A nanobody against the RCK C-terminal domain of a Klebsiella transport protein

The surface covered by this nanobody is built from helices and neighbouring loops, with leucine, methionine, proline and valine side chains lying among asparagines and acidic residues. It belongs to the RCK C-terminal domain of the putative transport protein KPN78578_40470 from Klebsiella pneumoniae. All structures here are computed, and every verdict on binding is a prediction rather than a measurement.

Target sequence: RFEESSGNGHAHLHTINVRVENPNLNQMAIQDVPMLNNDNIVCSRLKRGELLMVPAPGTLIQAGDLLHLVGRPEDLHNAQLVIGQ

Starting nanobody: QVQLVESGGGLVQAGDSLRLSCAASGRTDIIVYMGWFRQAPGKERERVASILWSTGSTDYADSVKGRFTISRDNAKRTLYLQMNTLKPEDTAVYYCAAFAAGPLSYWGQGTQVTVSS

Here is the predicted structure of the unmutated complex.
Amino acid sequence: RFEESSGNGHAHLHTINVRVENPNLNQMAIQDVPMLNNDNIVCSRLKRGELLMVPAPGTLIQAGDLLHLVGRPEDLHNAQLVIGQ
Amino acid sequence: QVQLVESGGGLVQAGDSLRLSCAASGRTDIIVYMGWFRQAPGKERERVASILWSTGSTDYADSVKGRFTISRDNAKRTLYLQMNTLKPEDTAVYYCAAFAAGPLSYWGQGTQVTVSS
């Protein structure tokens, strides 16, 4: 599913939800995960069980978390390859 | 599997430069991102720089912007970190990491960089 960008007309920002399936990312801070700490992807929400939060750069992710990511399709695809579906 | 071997660490003086290398072998076709991380004694491991393998697009921690340069050589399957204007606070064990489809992540054993004043 795609979300149309608004604004200048040069960028298309999409939104996906990915589950953290990569066990090696467990207990890593968002700021330390390459595909989550760059100008091209924003992690706007983190869902852990019933808890929904706005993550900070220092927030530790856990296997099983559901991450709400905003970015361009090609960047989001690369993030899915590493993080999970 | 992916294997990563770092090299190029050592003892240098403040203001010196040093170049780290990371040789990748095995299933390198599944690598999506690579990066350099560092851990100083008593501190948490932190990202230094990362690169998207397909395009060469880079990202840097604020503390190293303008001083460090990450780069790659696709033919040699090697990642580099050029560290200029080194400071004592750059003293750490530096790790190479690969973030691969699979989804799995791989880490090298680390190379020590010590910067004396």
């Amino acid at each position: 599913r795609f979300e149309e960008s608004s604004g200048n007309g040069h960028a298309h920002l999409h939104t996906i939800n990915v589950r953290v399936e990569n066990p090696n990312l467990n207990q890593m801070a968002i700021q330390d995960v390459p595909m989550l700490n760059n100008d091209n992807i924003v992690c706007s929400r983190l869902k852990r069980g019933e808890l929904l939060m706005v993550p900070a750069p220092g927030t530790l992710i856990q296997a099983g978390d559901l991450l709400h990511l905003v970015g361009r399709p090609e960047d989001l695809h690369n993030a899915q390859l590493v993080i999970g579906q | 599997q992916v294997q990563l071997v770092e090299s190029g660490g050592g003892l240098v003086q403040a203001g010196d430069s040093l170049r780290l290398s990371c040789a990748a072998s095995g299933r390198t076709d599944i690598i999506v991102y690579m990066g350099w991380f560092r851990q100083a004694p008593g501190k948490e491991r932190e990202r230094v720089a990362s690169i998207l393998w397909s395009t060469g697009s880079t990202d840097y921690a604020d503390s190293v912007k303008g001083r460090f340069t990450i780069s790659r050589d696709n033919a040699k399957r090697t990642l580099y970190l050029q560290m200029n204007t080194l400071k004592p606070e750059d003293t750490a064990v530096y790790y190479c990491a690969a973030f691969a489809a699979g989804p799995l992540s791989y880490w090298g054993q680390g190379t020590q960089v010590t910067v004396s004043s």

Numbering runs sequentially along each chain and follows no antibody convention. In the starting model, the binder's CDR1 and CDR3 loops share target Pro34, Leu81 and Val82, CDR2 reaches Pro34 and Asn38, and framework residues Phe37 and Arg47 meet target Asp32. Each mutant is made from the best design so far, the incumbent, and compared with it. Swaps are always in the binder.

With proline in place of Leu52 in CDR2, the predicted effect is strongly negative. The leucine only grazes target Asn78, yet the mutant cannot be placed reliably on the target. So slight a contact hardly explains the loss, and proline may instead distort the loop's backbone.

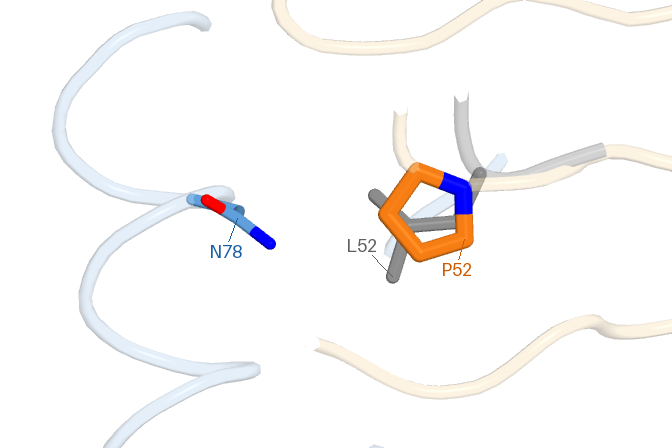
Proline (orange) in place of Leu52 (gray), with target Asn78 (blue). Only one of the repeated predictions is pictured each time, with dashes for its possible hydrogen bonds; some don't hold up in repeat predictions, and the text doesn't count them.

Arginine in place of Phe99 in CDR3 gives a far poorer predicted binder. The phenyl ring lies against target Leu25, Met28, Pro34 and Val82, whereas the arginine mutant has no dependable binding mode. This nonpolar patch probably offers nothing to offset the cost of burying a charge.

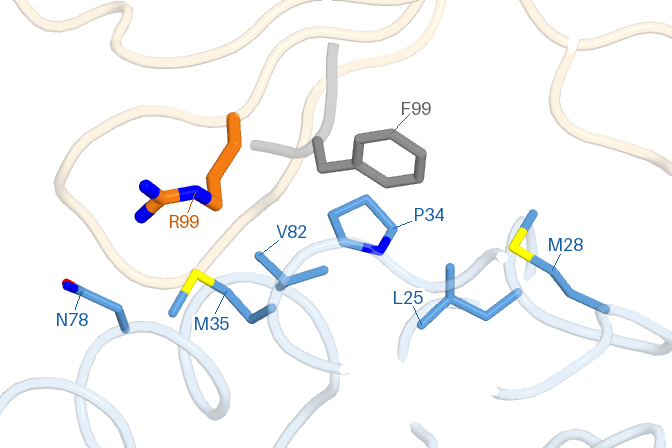
Arginine in place of Phe99, with target Leu25, Met28, Pro34 and Val82.

Methionine in place of Phe99 comes out far behind in the prediction. It keeps the side chain nonpolar, but the model again finds no convincing arrangement. Hydrophobicity alone seems insufficient for this patch, which may need the breadth and rigidity of a ring.

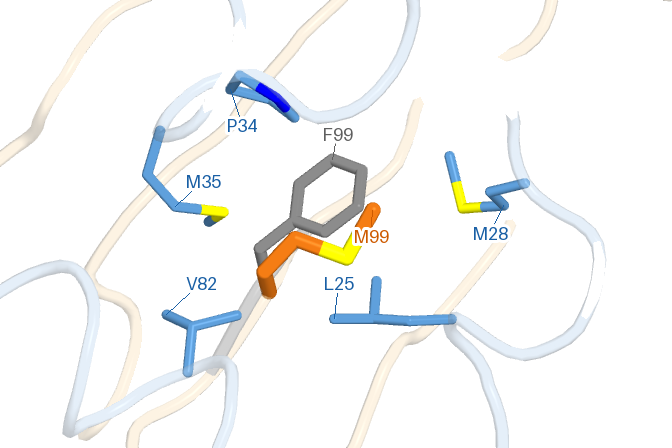
Methionine in place of Phe99, overlaid on the earlier pose, with target Leu25, Met28, Pro34 and Val82.

Proline in place of Ala100 in CDR3 is predicted to destabilize the complex severely. Alanine merely brushes target Leu81 and Val82, and with proline the docking becomes uncertain. The contacts offer little explanation, though a constrained backbone here could displace the neighbouring Phe99.

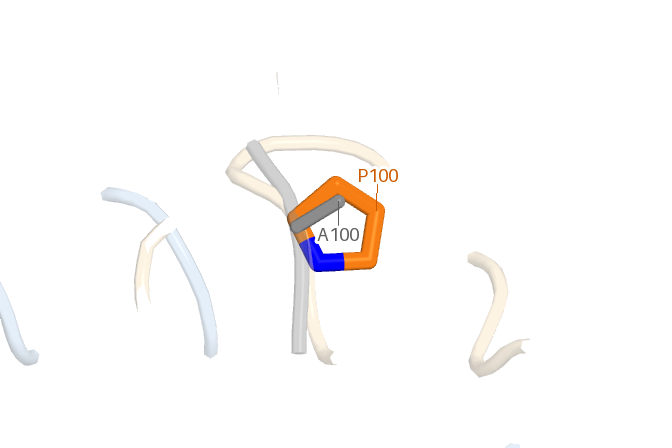
Proline in place of Ala100, overlaid on the earlier pose, with no target residue near enough to draw.

The mutant with tyrosine in place of Ser50 in CDR2 is a much poorer predicted binder. Serine rests against target Pro34, and no trustworthy pose emerges with tyrosine. The likely difficulty is fitting a bulky ring where the two proteins already approach closely.

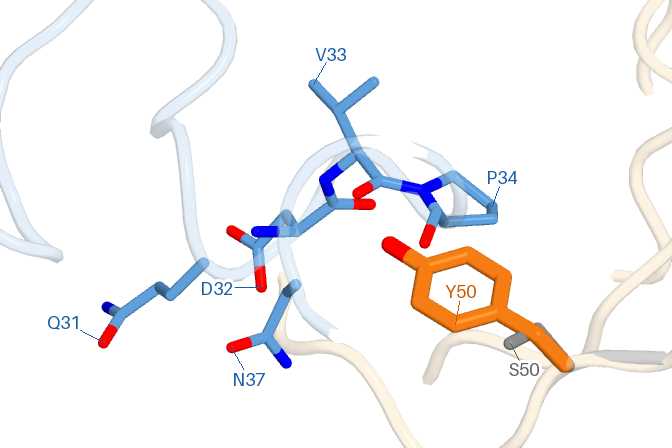
Tyrosine in place of Ser50, overlaid on the earlier pose, with target Gln31, Asp32, Pro34 and Asn37.

Phenylalanine in place of Tyr33 in CDR1 has a large negative predicted effect. Tyrosine contacts target Pro34, Met35 and Asn78, and removing just its hydroxyl leaves the binder's position unresolved. The polar tip may suit the surroundings of Asn78, but the incumbent shows no hydrogen bond from it to the target that would explain the result.

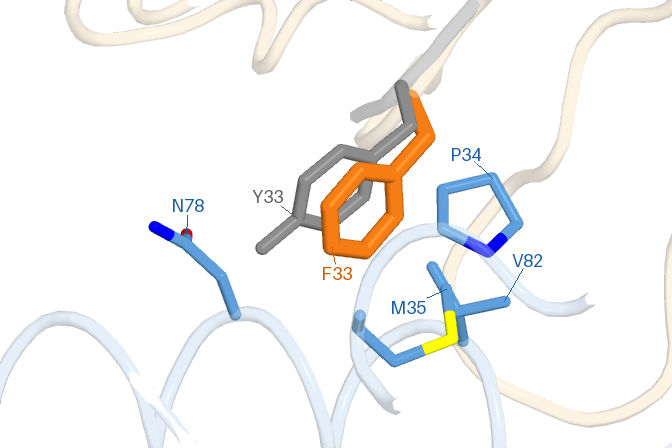
Phenylalanine in place of Tyr33, overlaid on the earlier pose, with target Pro34, Met35, Asn78 and Val82.

With serine in place of Val32 in CDR1, the design falls far behind in the prediction. Valine sits against target Asn78, Leu81 and Val82. The mutant docks differently, its serine only skimming target Pro34, which suggests that the branched nonpolar side chain helps set the binder's orientation.

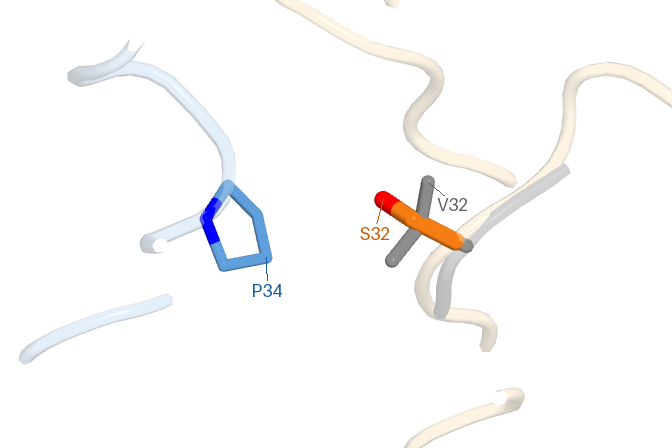
Serine in place of Val32, with the old binder overlaid on the new pose beside target Pro34.

Glycine in place of Asp59 in CDR2 is predicted to destabilize the complex greatly. Aspartate leans on target Asn38, and without that side chain no reliable complex is modelled. Either the lost contact or a looser backbone could be responsible.

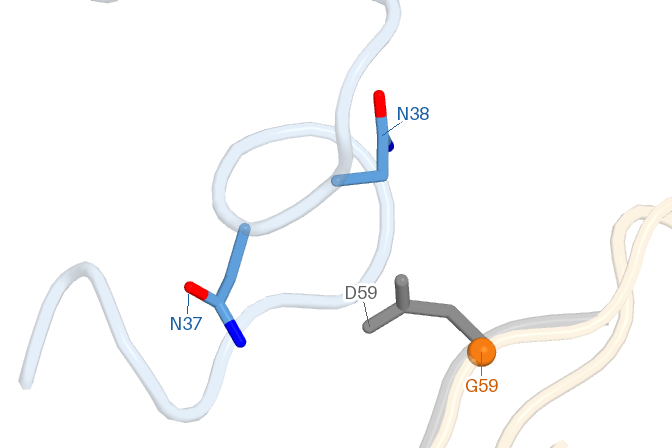
Glycine in place of Asp59, overlaid on the earlier pose, with target Asn37 and Asn38.

Glycine in place of Ser50 makes a poorer predicted binder. The position loses target Pro34 and finds no steady partner. Binder Tyr33 and Asp59 gain hydrogen bonds to target Asn37, but packing is lost between Tyr33 and target Met35, Phe37 and target Asp32, and Phe99 and target Met28. Taken with the tyrosine mutant, this suggests a space best filled by a small side chain.

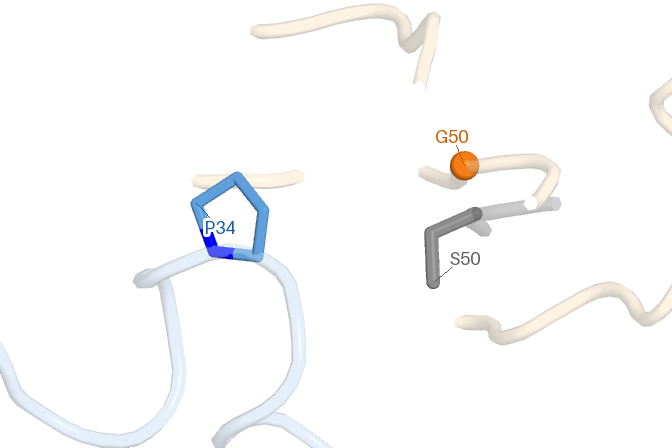
Glycine in place of Ser50, with target Pro34.

For alanine in place of Gly102 in CDR3, the predicted effect is positive. Glycine scarcely reaches target Leu81, whereas alanine forms a backbone-to-backbone hydrogen bond with it and lies against target Asn22. The methyl group may both add contact and steady the loop. Elsewhere, binder Phe37 and Arg47 gain target Pro34, while Val32 and Ala101 let go of target Leu81, and Phe99 of target Met28. This mutant becomes the incumbent.

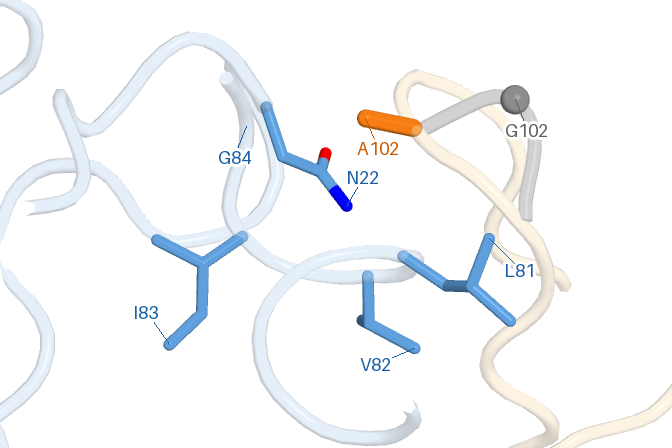
Alanine in place of Gly102, with target Asn22, Leu81 and Val82.

Tyrosine in place of Pro103 in CDR3 comes out ahead in the prediction. In the incumbent, proline touches target Pro23 and its backbone hydrogen-bonds to target Asn24. Tyrosine spreads across target Glu21, Asn22 and the stretch from Leu81 to Gly84, hydrogen-bonding to Gln85 through its side chain and to Asn22 and Leu81 through its backbone. A large ring with a polar tip plausibly suits this mixed surface. Binder Phe99 also regains target Met28, although Tyr33 and Phe37 lose some packing. Tyr103 is carried forward with Ala102.

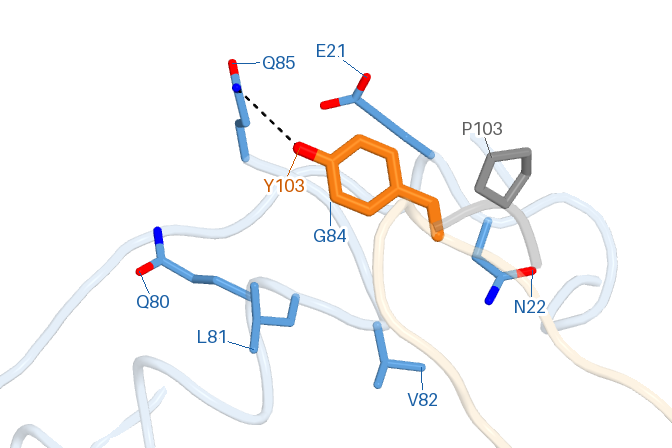
Tyrosine in place of Pro103, with target Glu21, Asn22, Leu81, Val82, Gly84 and Gln85.

Glycine in place of Leu104 in CDR3 yields a far poorer predicted binder. Leucine makes only glancing contact with target Asn22 and Val82, yet the mutant has no well-defined placement. Direct contacts do not account for this; glycine may leave the loop too flexible.

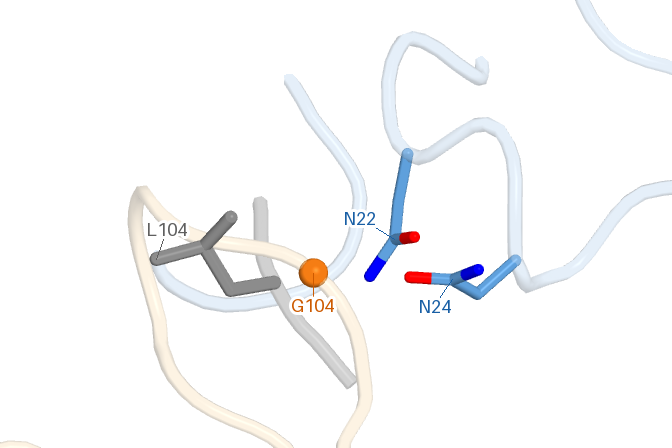
Glycine in place of Leu104, overlaid on the earlier pose, with target Asn22 and Asn24.

With arginine in place of Ser50, the predicted effect is sharply negative. Serine's fit against target Pro34 gives way to an uncertain pose, even though target Asp39 offers an opposite charge nearby. As with tyrosine, crowding is the probable cause.

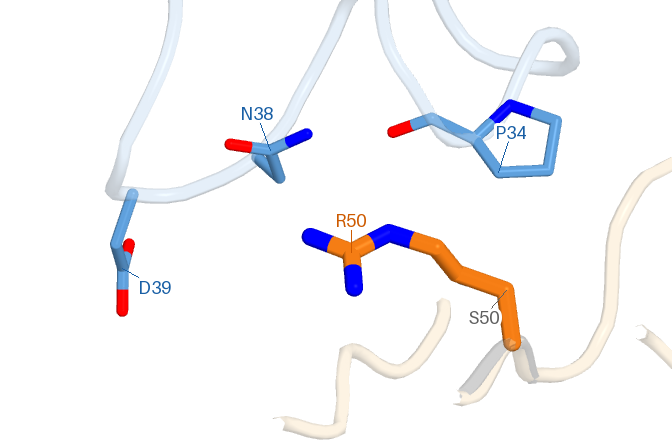
Arginine in place of Ser50, overlaid on the earlier pose, with target Pro34, Asn38 and Asp39.

Leucine in place of Phe99 is predicted to destabilize the complex by a wide margin. The incumbent's ring covers target Leu25, Met28, Pro34, Met35 and Val82, while the leucine mutant cannot be docked with confidence. A shorter aliphatic side chain presumably cannot span the same patch.

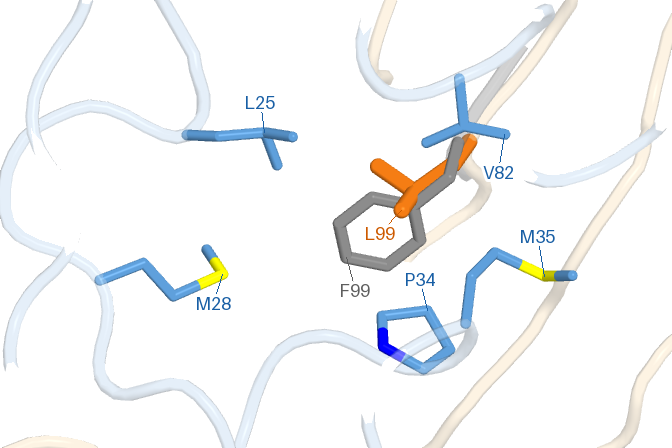
Leucine in place of Phe99, with target Leu25, Met28, Pro34, Met35 and Val82.

Leucine in place of Ser105 in CDR3 is predicted to stabilize the complex. Serine hydrogen-bonds to target Asn22 and, through its backbone, to Asn24; leucine keeps only the packing against Asn24. The benefit may therefore be indirect. Binder Tyr103 gains hydrogen bonds to target Glu21 and Asn24 while giving up its backbone bond to Leu81, and binder Leu52 settles against target Asn78. Leu105 joins Ala102 and Tyr103 in the incumbent.

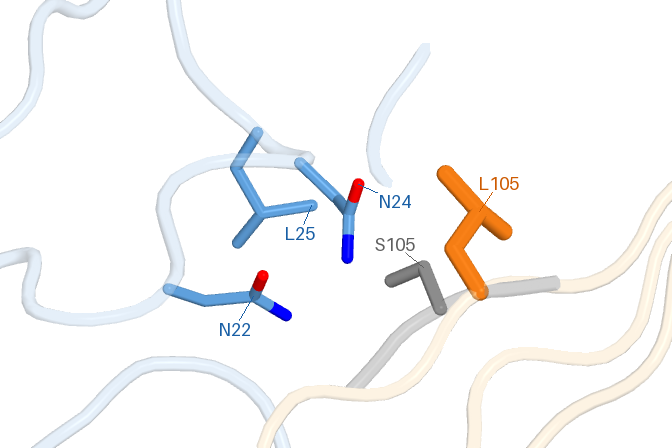
Leucine in place of Ser105, with target Asn22, Asn24 and Leu25.

Tyrosine in place of Leu104 comes out about level in the prediction, and the incumbent stays. Leucine lightly touches target Asn22 and Asn24, and tyrosine just reaches Asn24. Set beside the glycine mutant, this suggests that a substantial side chain here supports the loop more than it recognizes the target.

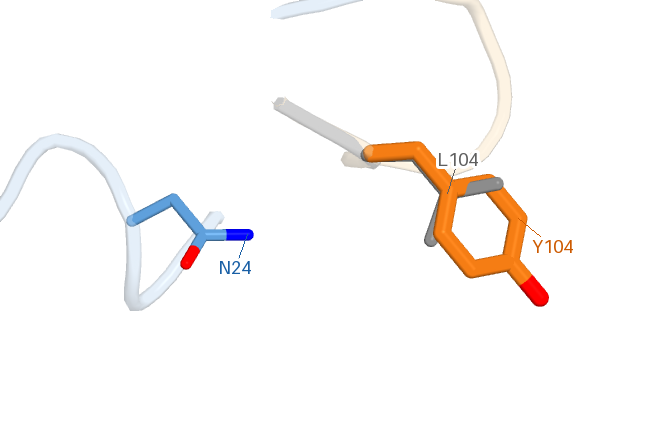
Tyrosine in place of Leu104, with target Asn24.

Proline in place of Tyr103, a return to the starting residue, has a strongly negative predicted effect. Only the backbone hydrogen bond to target Asn24 survives. The bonds to target Glu21 and Asn22 disappear, along with the packing from Leu81 to Gly84, supporting the view that tyrosine anchors this edge of the interface.

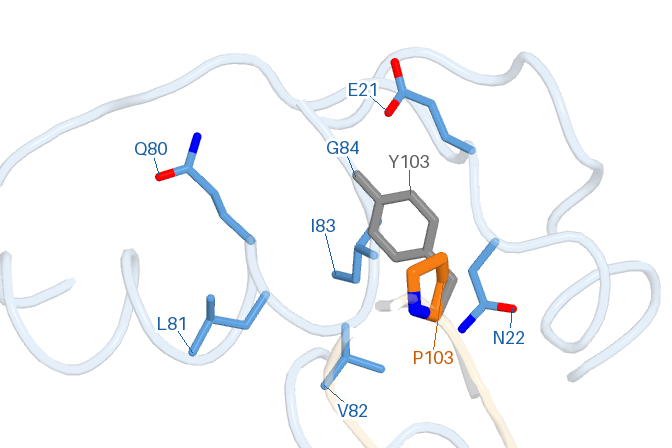
Proline in place of Tyr103, with target Glu21, Asn22, Leu81, Val82, Ile83 and Gly84.

Methionine in place of Phe99, now alongside Ala102, Tyr103 and Leu105, comes out far behind in the prediction. Methionine retains target Pro34 and Val82 but loses Leu25 and Met28, and a new contact between binder Tyr33 and target Val82 does not compensate. The flexible chain appears to cover only one side of the patch that the ring spans.

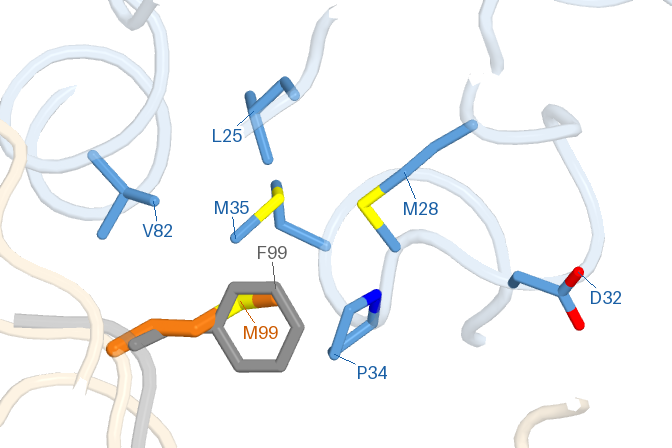
Methionine in place of Phe99, with target Leu25, Met28, Pro34 and Val82.

The best design overall has alanine in place of Gly102, tyrosine in place of Pro103 and leucine in place of Ser105. It is a far better predicted binder than the starting nanobody, and its interface is modelled with confidence.

Final nanobody: QVQLVESGGGLVQAGDSLRLSCAASGRTDIIVYMGWFRQAPGKERERVASILWSTGSTDYADSVKGRFTISRDNAKRTLYLQMNTLKPEDTAVYYCAAFAAAYLLYWGQGTQVTVSS

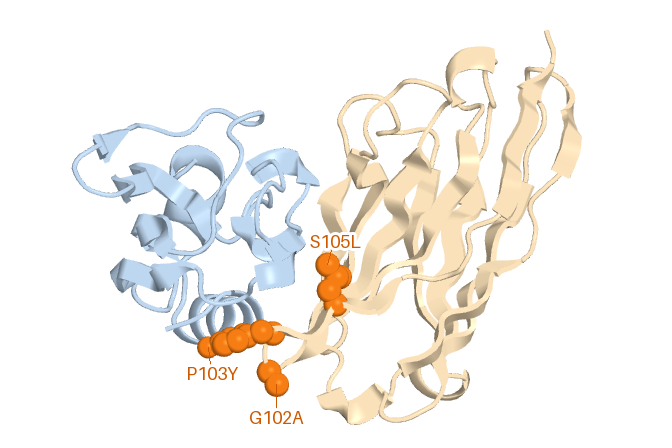
The whole final complex, with the target pale blue, the binder pale orange and the side chains that differ from the start as orange spheres.

The predictions favor a binder with two aromatic anchors in CDR3: phenylalanine at 99 across target Leu25, Met28, Pro34 and Val82, and tyrosine at 103 bridging target Glu21 and Asn22 to the stretch from Leu81 to Gly84. Around these they favor alanine at 102, a sizeable residue such as leucine or tyrosine at 104, and leucine at 105. Elsewhere in the binder they prefer nonpolar Val32, Tyr33 with its hydroxyl, a small serine at 50 against target Pro34, and Asp59 beside target Asn38. Framework Phe37 and Arg47 also contact the target, though no swap tests them. The predictions disfavor charged or aliphatic replacements at 99, bulk at 50, proline at 52, 100 or 103, and glycine at 50, 59 or 104.